# Minibinder design against a Methylophaga CBS domain protein

The starting design is a 75-residue minibinder that lays its first two helices against a largely helical face of a CBS domain-containing protein from Methylophaga.

Target: MTERIITLSVTEWLQKHPAMLVSVSPDTDILDIVRAMLAHESRDAYVIENGRVRGHLSFNKLVNHLFSHDRPVHSHRQLFARVSAATAEELMDPHFAYCREDEQINQILHRQLQCDVSDLVVLATDNTPIGVIKLTEVVRESLQ

Starting binder: MEKKERLRNFFYFFSYIYRKLSDEKEKEQLFIFSIDYVKDNFGIPEAEVAIVLFFLISGGDIDDAIELLEKYFEN

Here is the predicted structure of the unmutated complex.
């Protein structure tokens, strides 16, 4: 029963399960990154410049990056200063995971379930973003 | 950085973002994101996190919120 979902191409999956590609520019500040994530109910966003993906942002990594070093925040003023100074380009992971249109869902599941269950951006051969695969949806459909 | 201080930083961040939001759906999503973040990074059960976040948006003091969760931190 799950065999049919496993053999779908990425293209066929996207046609049946469209998902919003949440994108921000490199100079987008933290507040607007978070608002974009919240507005689209996505913990993932992609930094796009000139039609190409430069990096990936996740809510967890974004928060951890802001507070991973250094001095504790003792006031709203200190928090505001940090939040105001950081941009998407500074916070992004430039080594993001992706897949191609012609891959099959089983190839992606095999590869990604060994790491974590997260979203994957779909890149065309010229590395422009086409869409997003939500791996939790793939897993959910596979268990039916 | 100490676990307790990391959580204090997150509560400041949560309160800051929450005050900047005007859309109720975005506020609701912030709650969901925040519950998951605290549970995953501090091992605090979802129900307790939800109660403490609700305390914060109702005007509760961040130091009191940390105190409510004291049992999750090393002495």
């Amino acid at each position: 029963m799950t065999e049919r979902i496993i053999t779908l191409s990425v293209t066929e999956w996207l046609q049946k399960h469209p998902a919003m590609l949440v994108s921000v520019s490199p100079d987008t500040d933290i507040l607007d990154i978070v608002r974009a994530m919240l507005a689209h109910e996505s913990r993932d966003a992609y930094v796009i410049e000139n039609g190409r993906v430069r990096g990936h942002l996740s809510f967890n990594k974004l928060v951890n990056h802001l507070f991973s070093h250094d001095r504790p925040v003792h006031s709203h003023r200190q928090l505001f200063a940090r939040v105001s100074a950081a941009t998407a380009e500074e916070l992004m992971d430039p080594h993001f995971a992706y897949c191609r249109e012609d891959e099959q869902i089983n190839q992606i599941l095999h590869r990604q379930l060994q790491c974590d269950v997260s979203d994957l951006v779909v890149l065309a051969t010229d590395n422009t973003p086409i869409g997003v695969i939500k791996l939790t949806e793939v897993v959910r459909e596979s268990l039916q | 950085m100490e676990k307790k201080e990391r959580l204090r930083n997150f509560f400041y961040f949560f309160s800051y973002i929450y005050r900047k939001l005007s859309d109720e759906k975005e506020k609701e999503q912030l709650f969901i994101f925040s519950i998951d973040y605290v549970k995953d990074n501090f091992g605090i059960p979802e129900a307790e996190v939800a109660i403490v976040l609700f305390f914060l948006i109702s005007g509760g003091d961040i130091d009191d919120a940390i105190e409510l969760l004291e049992k999750y931190f090393e002495n």

All structures here are computed, and the effects on binding are estimates untested by experiment.

On binder helix 1, Phe10, Tyr12, Phe13 and Tyr16 cover a mostly hydrophobic target surface that includes Phe59, Val63, Phe67, Leu79 and Phe80. Binder helix 2 crosses target Leu38, with Phe33 alongside, and makes polar links through Asp36 and Tyr37.

## 1. Phe10His, Tyr16Trp and Lys20Gln

Binder Phe10 rests on target Phe59 and Val63, Tyr16 on Leu79, Phe80 and Val83, and Lys20 on Leu31. With all three changed, predicted binding drops sharply. The mutant cannot be placed reliably. A polar histidine may suit its oily site poorly and tryptophan may be too bulky, but the effects are inseparable.

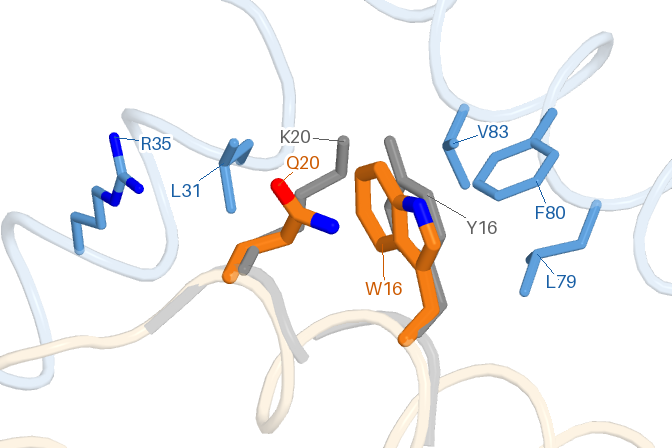
Tyr16Trp and Lys20Gln near target Leu31, Arg35, Leu79, Phe80 and Val83, with old side chains gray, new ones orange and target residues blue. Dashes in these pictures mark polar contacts in a single prediction; the discussion ignores those that don't recur across predictions.

## 2. Lys25Arg and Asp40Glu

Neither helix 2 residue touches the target consistently. After these changes, the binder is predicted to hold on more tightly, and this mutant becomes the working design. Arg25 stays clear, while the longer Glu40 just reaches target Asn60. Target Leu79 trades binder Tyr16 for Tyr12. Such small shifts do not clearly explain the gain.

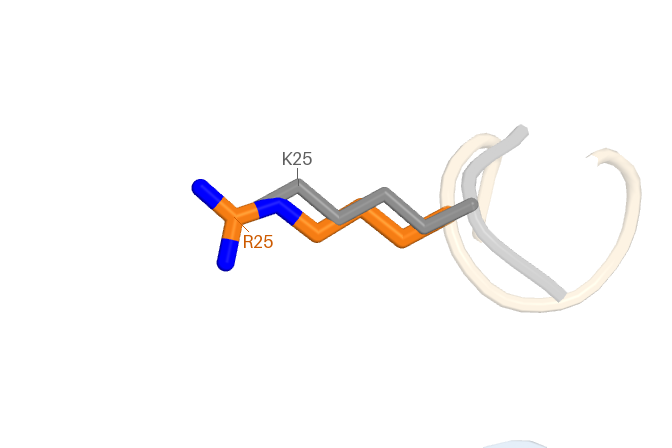
Lys25Arg, with no target residue near enough to draw.

## 3. Glu5Gln, Phe33Tyr and Tyr37His

Binder Glu5 grazes target Val73, Phe33 sits among Met37, Leu38, Ser42, Arg43 and Phe59, and Tyr37 hydrogen-bonds to Asn64. Against the working design, the mutant is computed to be much weaker. Gln5 meets target Pro72, and Tyr33 bonds to the Ser42 backbone but loses Met37. His37 bonds to target Asn60 instead of Asn64. The new hydrogen bonds may not repay the poorer fit.

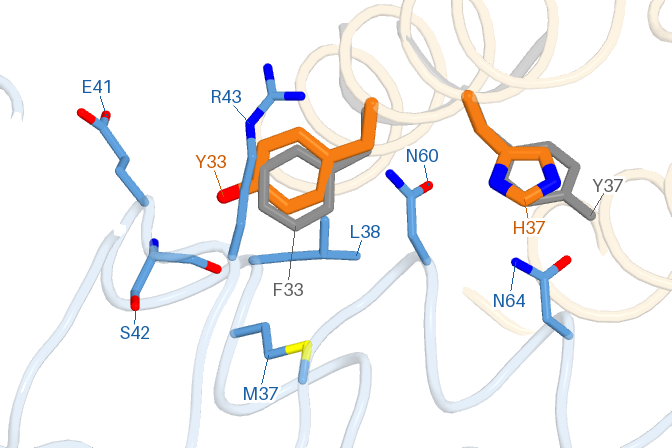
Phe33Tyr and Tyr37His among target Met37, Leu38, Glu41, Ser42, Arg43, Asn60 and Asn64.

## 4. Met1Leu and Tyr16Lys

Binder Met1 touches target Pro72 and bonds through its backbone to His69, while Tyr16 covers Phe80 and Val83. The mutant is expected to engage the target far less strongly than the working design. No dependable binding position emerges. Putting a charge where a ring met hydrophobic groups is the likelier cause.

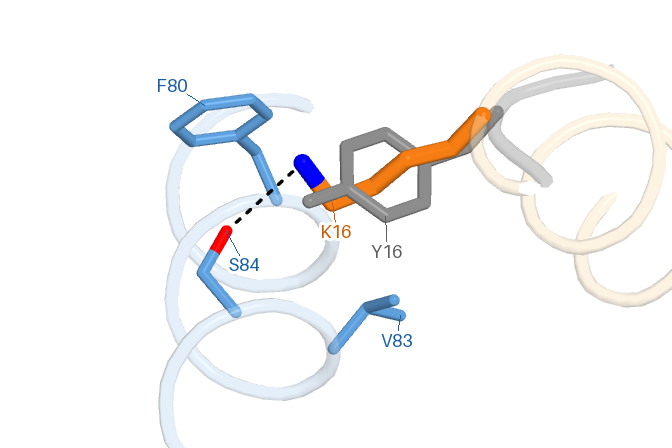
Tyr16Lys beside target Phe80, Val83 and Ser84.

## 5. Glu5His and Leu21Glu

Binder Glu5 skims target Val73, and Leu21, in the loop after helix 1, leans on Arg35 and Leu38. Modeled binding deteriorates greatly. His5 reaches target Pro72, while Glu21 leaves Leu38 and only brushes Arg35, forming no salt bridge. The loss of nonpolar cover on target Leu38 probably contributes.

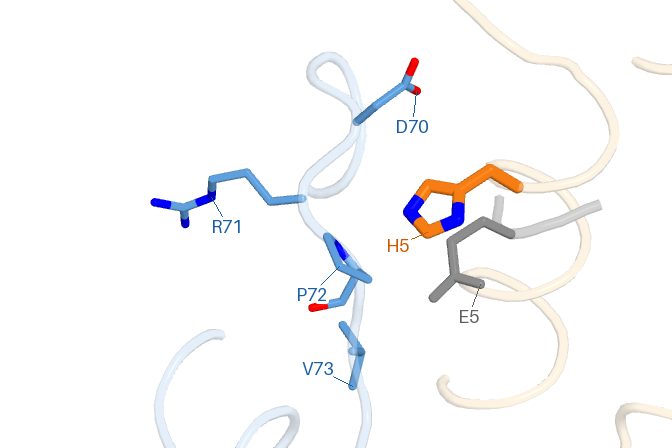
Glu5His near target Asp70, Arg71, Pro72 and Val73.

## 6. Lys20Arg, Glu26Leu and Gln29Glu

Binder Lys20 lies on target Leu31, Glu26 on Leu38, and Gln29 on Leu38 and Glu41. Predicted binding rises, and all three changes enter the working design. Arg20 keeps target Leu31 and adds a backbone hydrogen bond with Arg35, while Leu26 covers Leu38 and Ala39. Binder Tyr12 also gains target Phe80 and Val83, and Tyr16 gains Ser84. Better hydrophobic coverage plausibly outweighs placing Glu29 near the like charge of target Glu41.

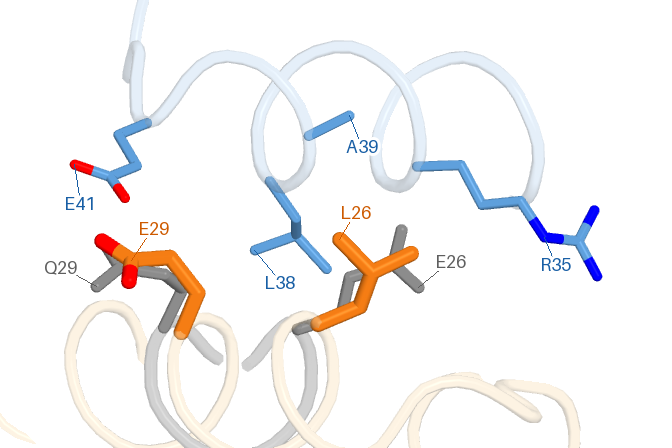
Gln29Glu and Glu26Leu with target Arg35, Leu38, Ala39 and Glu41.

## 7. Asn9Phe and Phe13Tyr

Binder Asn9 touches target Phe67 and Leu79, and Phe13 nestles among Ile30, Phe59, Val63, Leu66 and Phe67. After the changes, the binder is predicted to hold on far more loosely than the working design. Its placement becomes uncertain. The pocket offers no obvious partner for a tyrosine hydroxyl, and Phe9 may crowd its entrance.

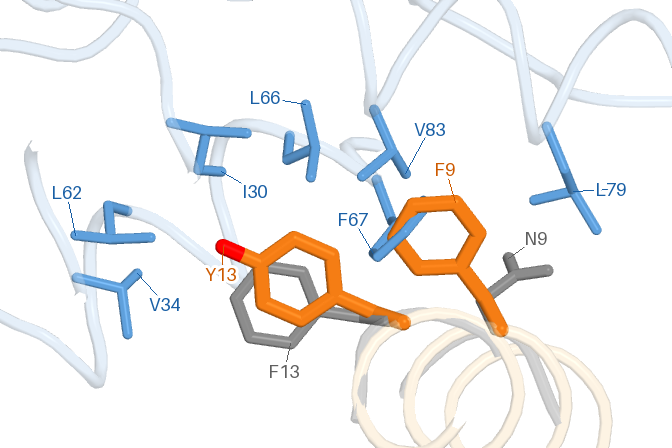
Phe13Tyr and Asn9Phe laid onto the earlier design's pose, with target Ile30, Val34, Leu62, Leu66, Phe67, Leu79 and Val83.

## 8. Asn9Ala, Tyr16Asn and Glu29Lys

Binder Asn9 meets target Phe67 and Leu79, Tyr16 spans Phe80, Val83 and Ser84, and Glu29 adjoins Leu38 and Glu41. This mutant is computed to be much weaker than the working design. Ala9 keeps its partners and Lys29 forms a salt bridge with target Glu41, but Asn16 retains only Phe80. Binder Tyr12, Phe13 and Ile17 also lose hydrophobic contacts, suggesting that helix 1 packing outweighs the charge pair.

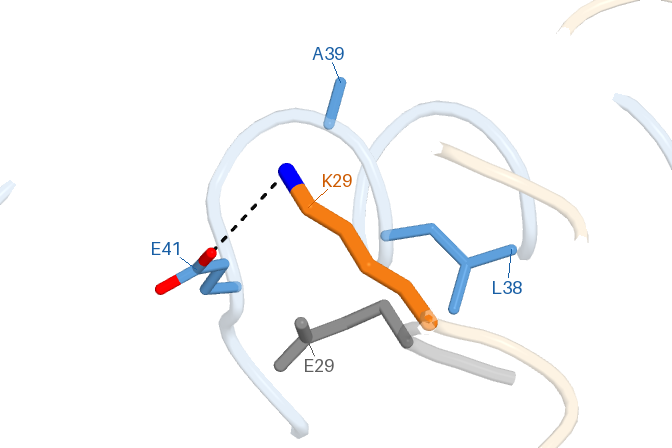
Glu29Lys beside target Leu38, Ala39 and Glu41.

## 9. Arg20Tyr, Leu30Ala and Tyr37His

Binder Arg20 contacts target Leu31 and Arg35, Leu30 touches Leu38, and Tyr37 stretches over Phe59, Asn60, Val63 and Asn64. The mutant is expected to engage the target far less strongly than the working design. It finds no well-defined position, perhaps because two side chains on the binding face of helix 2 shrink together.

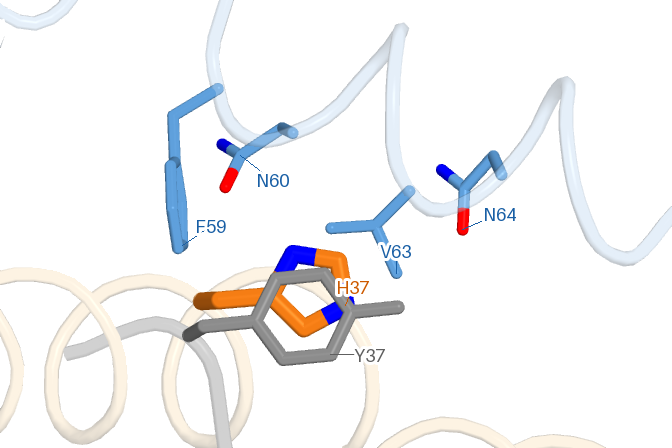
Tyr37His with target Phe59, Asn60, Val63 and Asn64.

## 10. Ile32Val and Tyr37Asn

Binder Ile32 brushes target Arg43, while Tyr37 covers Phe59, Asn60 and Val63 and bonds to Asn64. Modeled binding deteriorates relative to the working design. Val32 still brushes target Arg43, but Asn37 reaches only Asn60, and binder Phe13 slips off Leu66 and Phe67. Asparagine seems too short to do tyrosine's combined job of packing and hydrogen bonding.

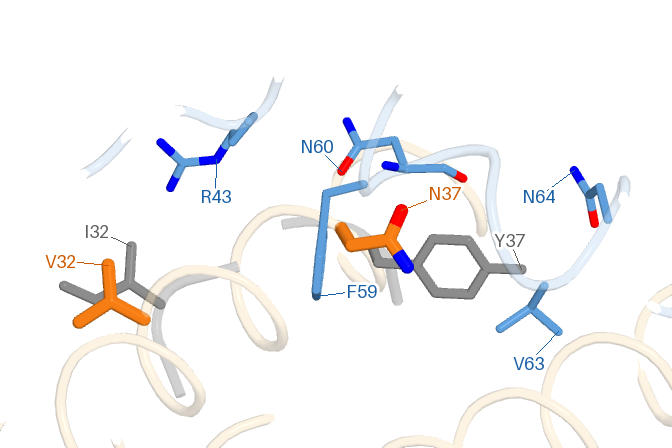
Tyr37Asn and Ile32Val with target Arg43, Phe59, Asn60, Val63 and Asn64.

## 11. Ala50Glu and Phe54Glu

Both residues lie on binder helix 3 and make no lasting contact with the target. Predicted binding rises, and the pair joins the working design. Neither glutamate reaches the target, so contacts do not explain the gain. A more polar surface might favor the binder's fold or orientation.

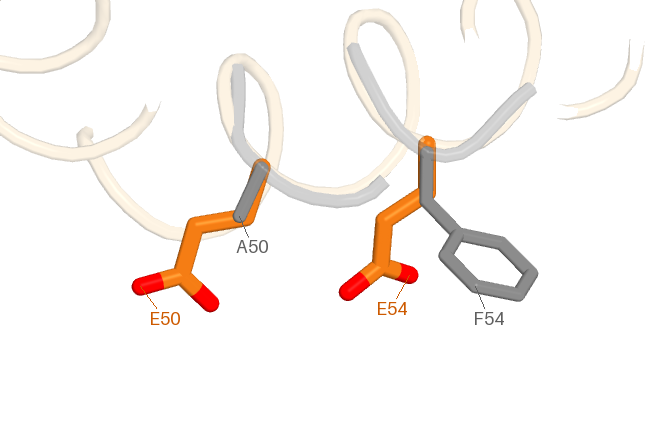
Ala50Glu and Phe54Glu, with no target residue close enough to show.

## 12. Phe13Asn, Leu26Asn and Ile32Phe

Binder Phe13 fills the pocket of target Ile30, Phe59, Leu62, Val63, Leu66 and Phe67. Binder Leu26 covers target Leu38 and Ala39, and Ile32 skims Arg43. After the changes, the predicted hold is far looser than the working design's. No trustworthy arrangement results, probably because small polar amides replace two hydrophobic anchors.

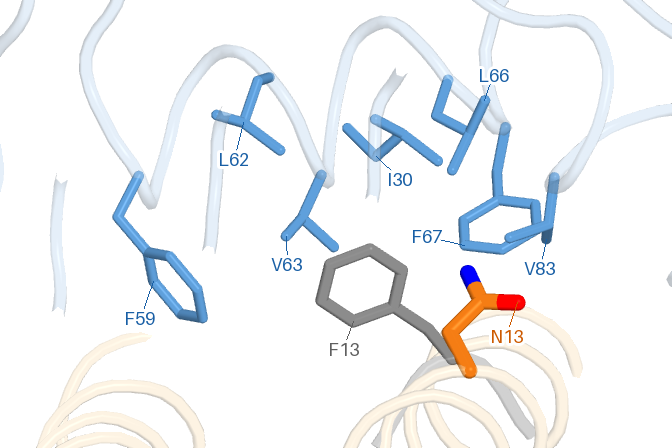
Phe13Asn laid onto the earlier design's pose, among target Ile30, Phe59, Leu62, Val63, Leu66, Phe67 and Val83.

## 13. Tyr12Met, Arg25Leu and Tyr37Asn

Binder Tyr12 lies against target His76, Leu79, Phe80 and Val83, and Tyr37 bonds to Asn64. Binder Arg25 now forms a salt bridge with target Glu41 and bonds to the Ala39 backbone. The mutant is computed to be much weaker than the working design. Met12 keeps target Leu79 but shifts toward Val73 and Ser75, Leu25 loses contact, and Asn37 bonds only to Asn60. These losses likely add up.

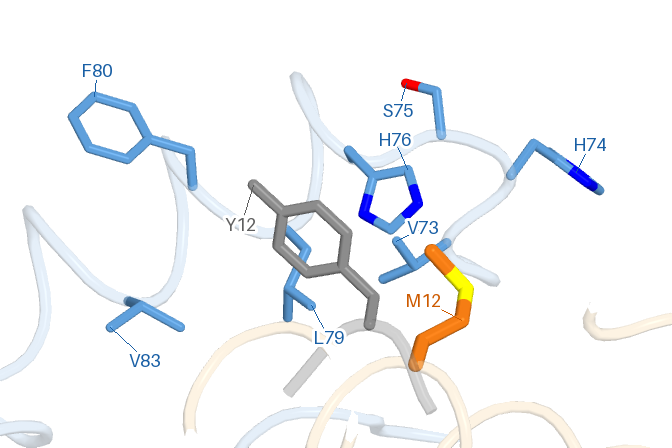
Tyr12Met with target Val73, His74, Ser75, His76, Leu79, Phe80 and Val83.

## 14. Glu5Met and Arg20Tyr

Binder Glu5 grazes target Val73, while Arg20 rests on Leu31 and bonds with Arg35. The mutant is expected to engage the target far less strongly than the working design. Met5 meets target Pro72, and Tyr20 contacts Leu31 and bonds to Arg35. Binder Arg8 and Asn9 gain hydrogen bonds to the backbone of the target loop around Val73, but Tyr12 leaves Leu79, Phe80 and Val83. Helix 1 appears to trade hydrophobic packing for less valuable loop contacts.

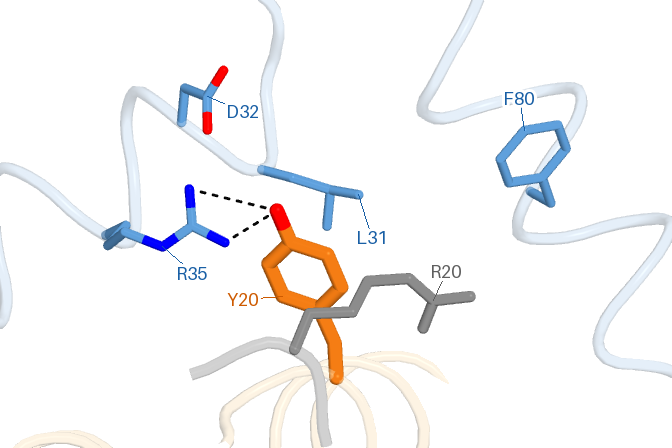
Arg20Tyr near target Leu31, Asp32, Arg35 and Phe80.

## 15. Asp36Asn and Glu40Arg

Binder Asp36 forms a salt bridge with target Arg43, and Glu40 hydrogen-bonds to Asn60. Modeled binding deteriorates sharply. The mutant's position on the target is unresolved. Removing both acids and adding a positive charge probably makes this edge a poor match for target Arg43.

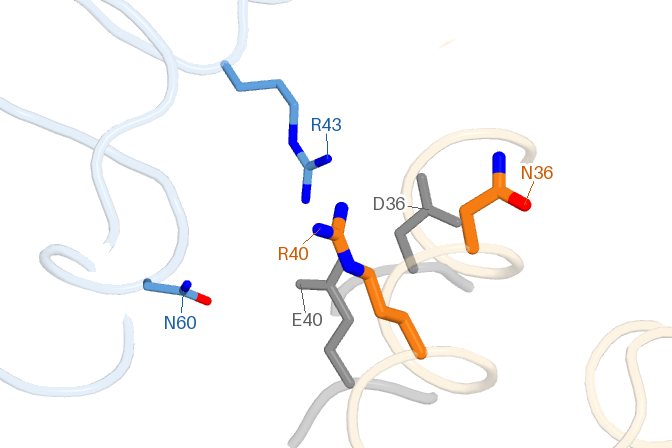
Glu40Arg and Asp36Asn with target Arg43 and Asn60.

## 16. Ile32Lys and Glu48Asp

Binder Ile32 only brushes target Arg43, and Glu48 on helix 3 stays clear of the target. Predicted binding holds roughly steady, so the working design is unchanged. Lys32 makes the same slight contact and Asp48 makes none, consistent with both positions being peripheral.

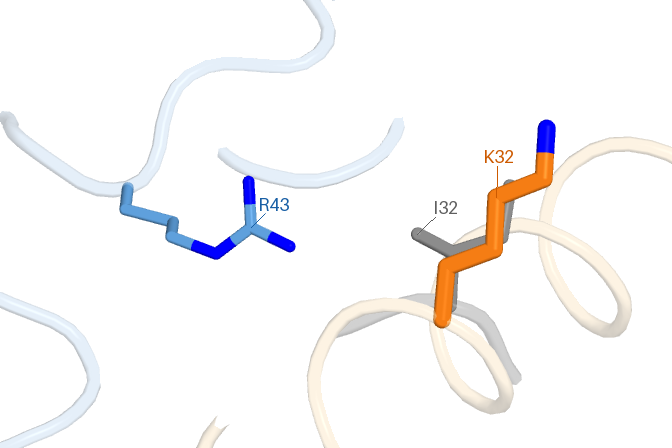
Ile32Lys beside target Arg43.

## What this target wants from a binder

The best design is mutant 11, predicted to bind far better than the start through a confidently modeled interface. It carries Lys20Arg, Lys25Arg, Glu26Leu, Gln29Glu, Asp40Glu, Ala50Glu and Phe54Glu.

Final binder: MEKKERLRNFFYFFSYIYRRLSDERLKEELFIFSIDYVKENFGIPEAEVEIVLEFLISGGDIDDAIELLEKYFEN

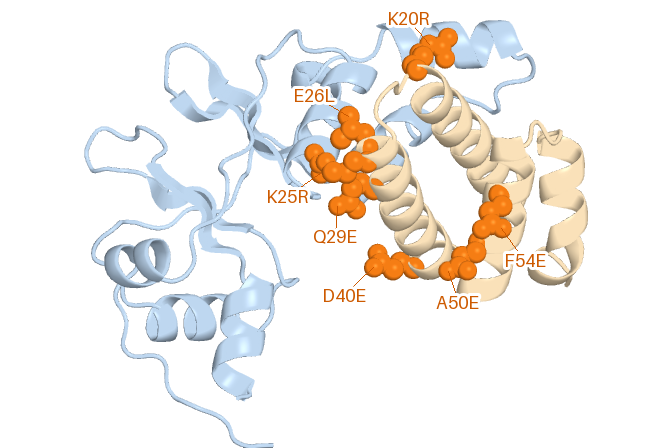
The final complex, with the target pale blue, the binder pale orange and side chains that differ from the start as orange spheres.

Every mutant combines changes, so preferences at single positions are inferences. On binder helix 1, the predictions favor Phe13 in the target's hydrophobic pocket, Phe10 over Phe59 and Val63, and tyrosines at 12 and 16 across Phe80 and Val83. Binder Ile17 and Arg20 cover target Leu31. Around target Leu38, the models favor leucines at binder positions 21, 26 and 30, together with Phe33.

At the polar rim, they favor binder Arg25 facing target Glu41, Asp36 paired with Arg43, Glu40 reaching Asn60, and Tyr37, long enough to cover Val63 and bond to Asn64. Binder position 32 appears to tolerate lysine, and glutamates at 50 and 54 help together without touching the target.

The predictions argue against shrinking the aromatic anchors, adding polar groups at the hydrophobic sites, or removing the acids at binder positions 36 and 40. They also disfavor new hydrogen bonds or salt bridges that come at the expense of hydrophobic packing.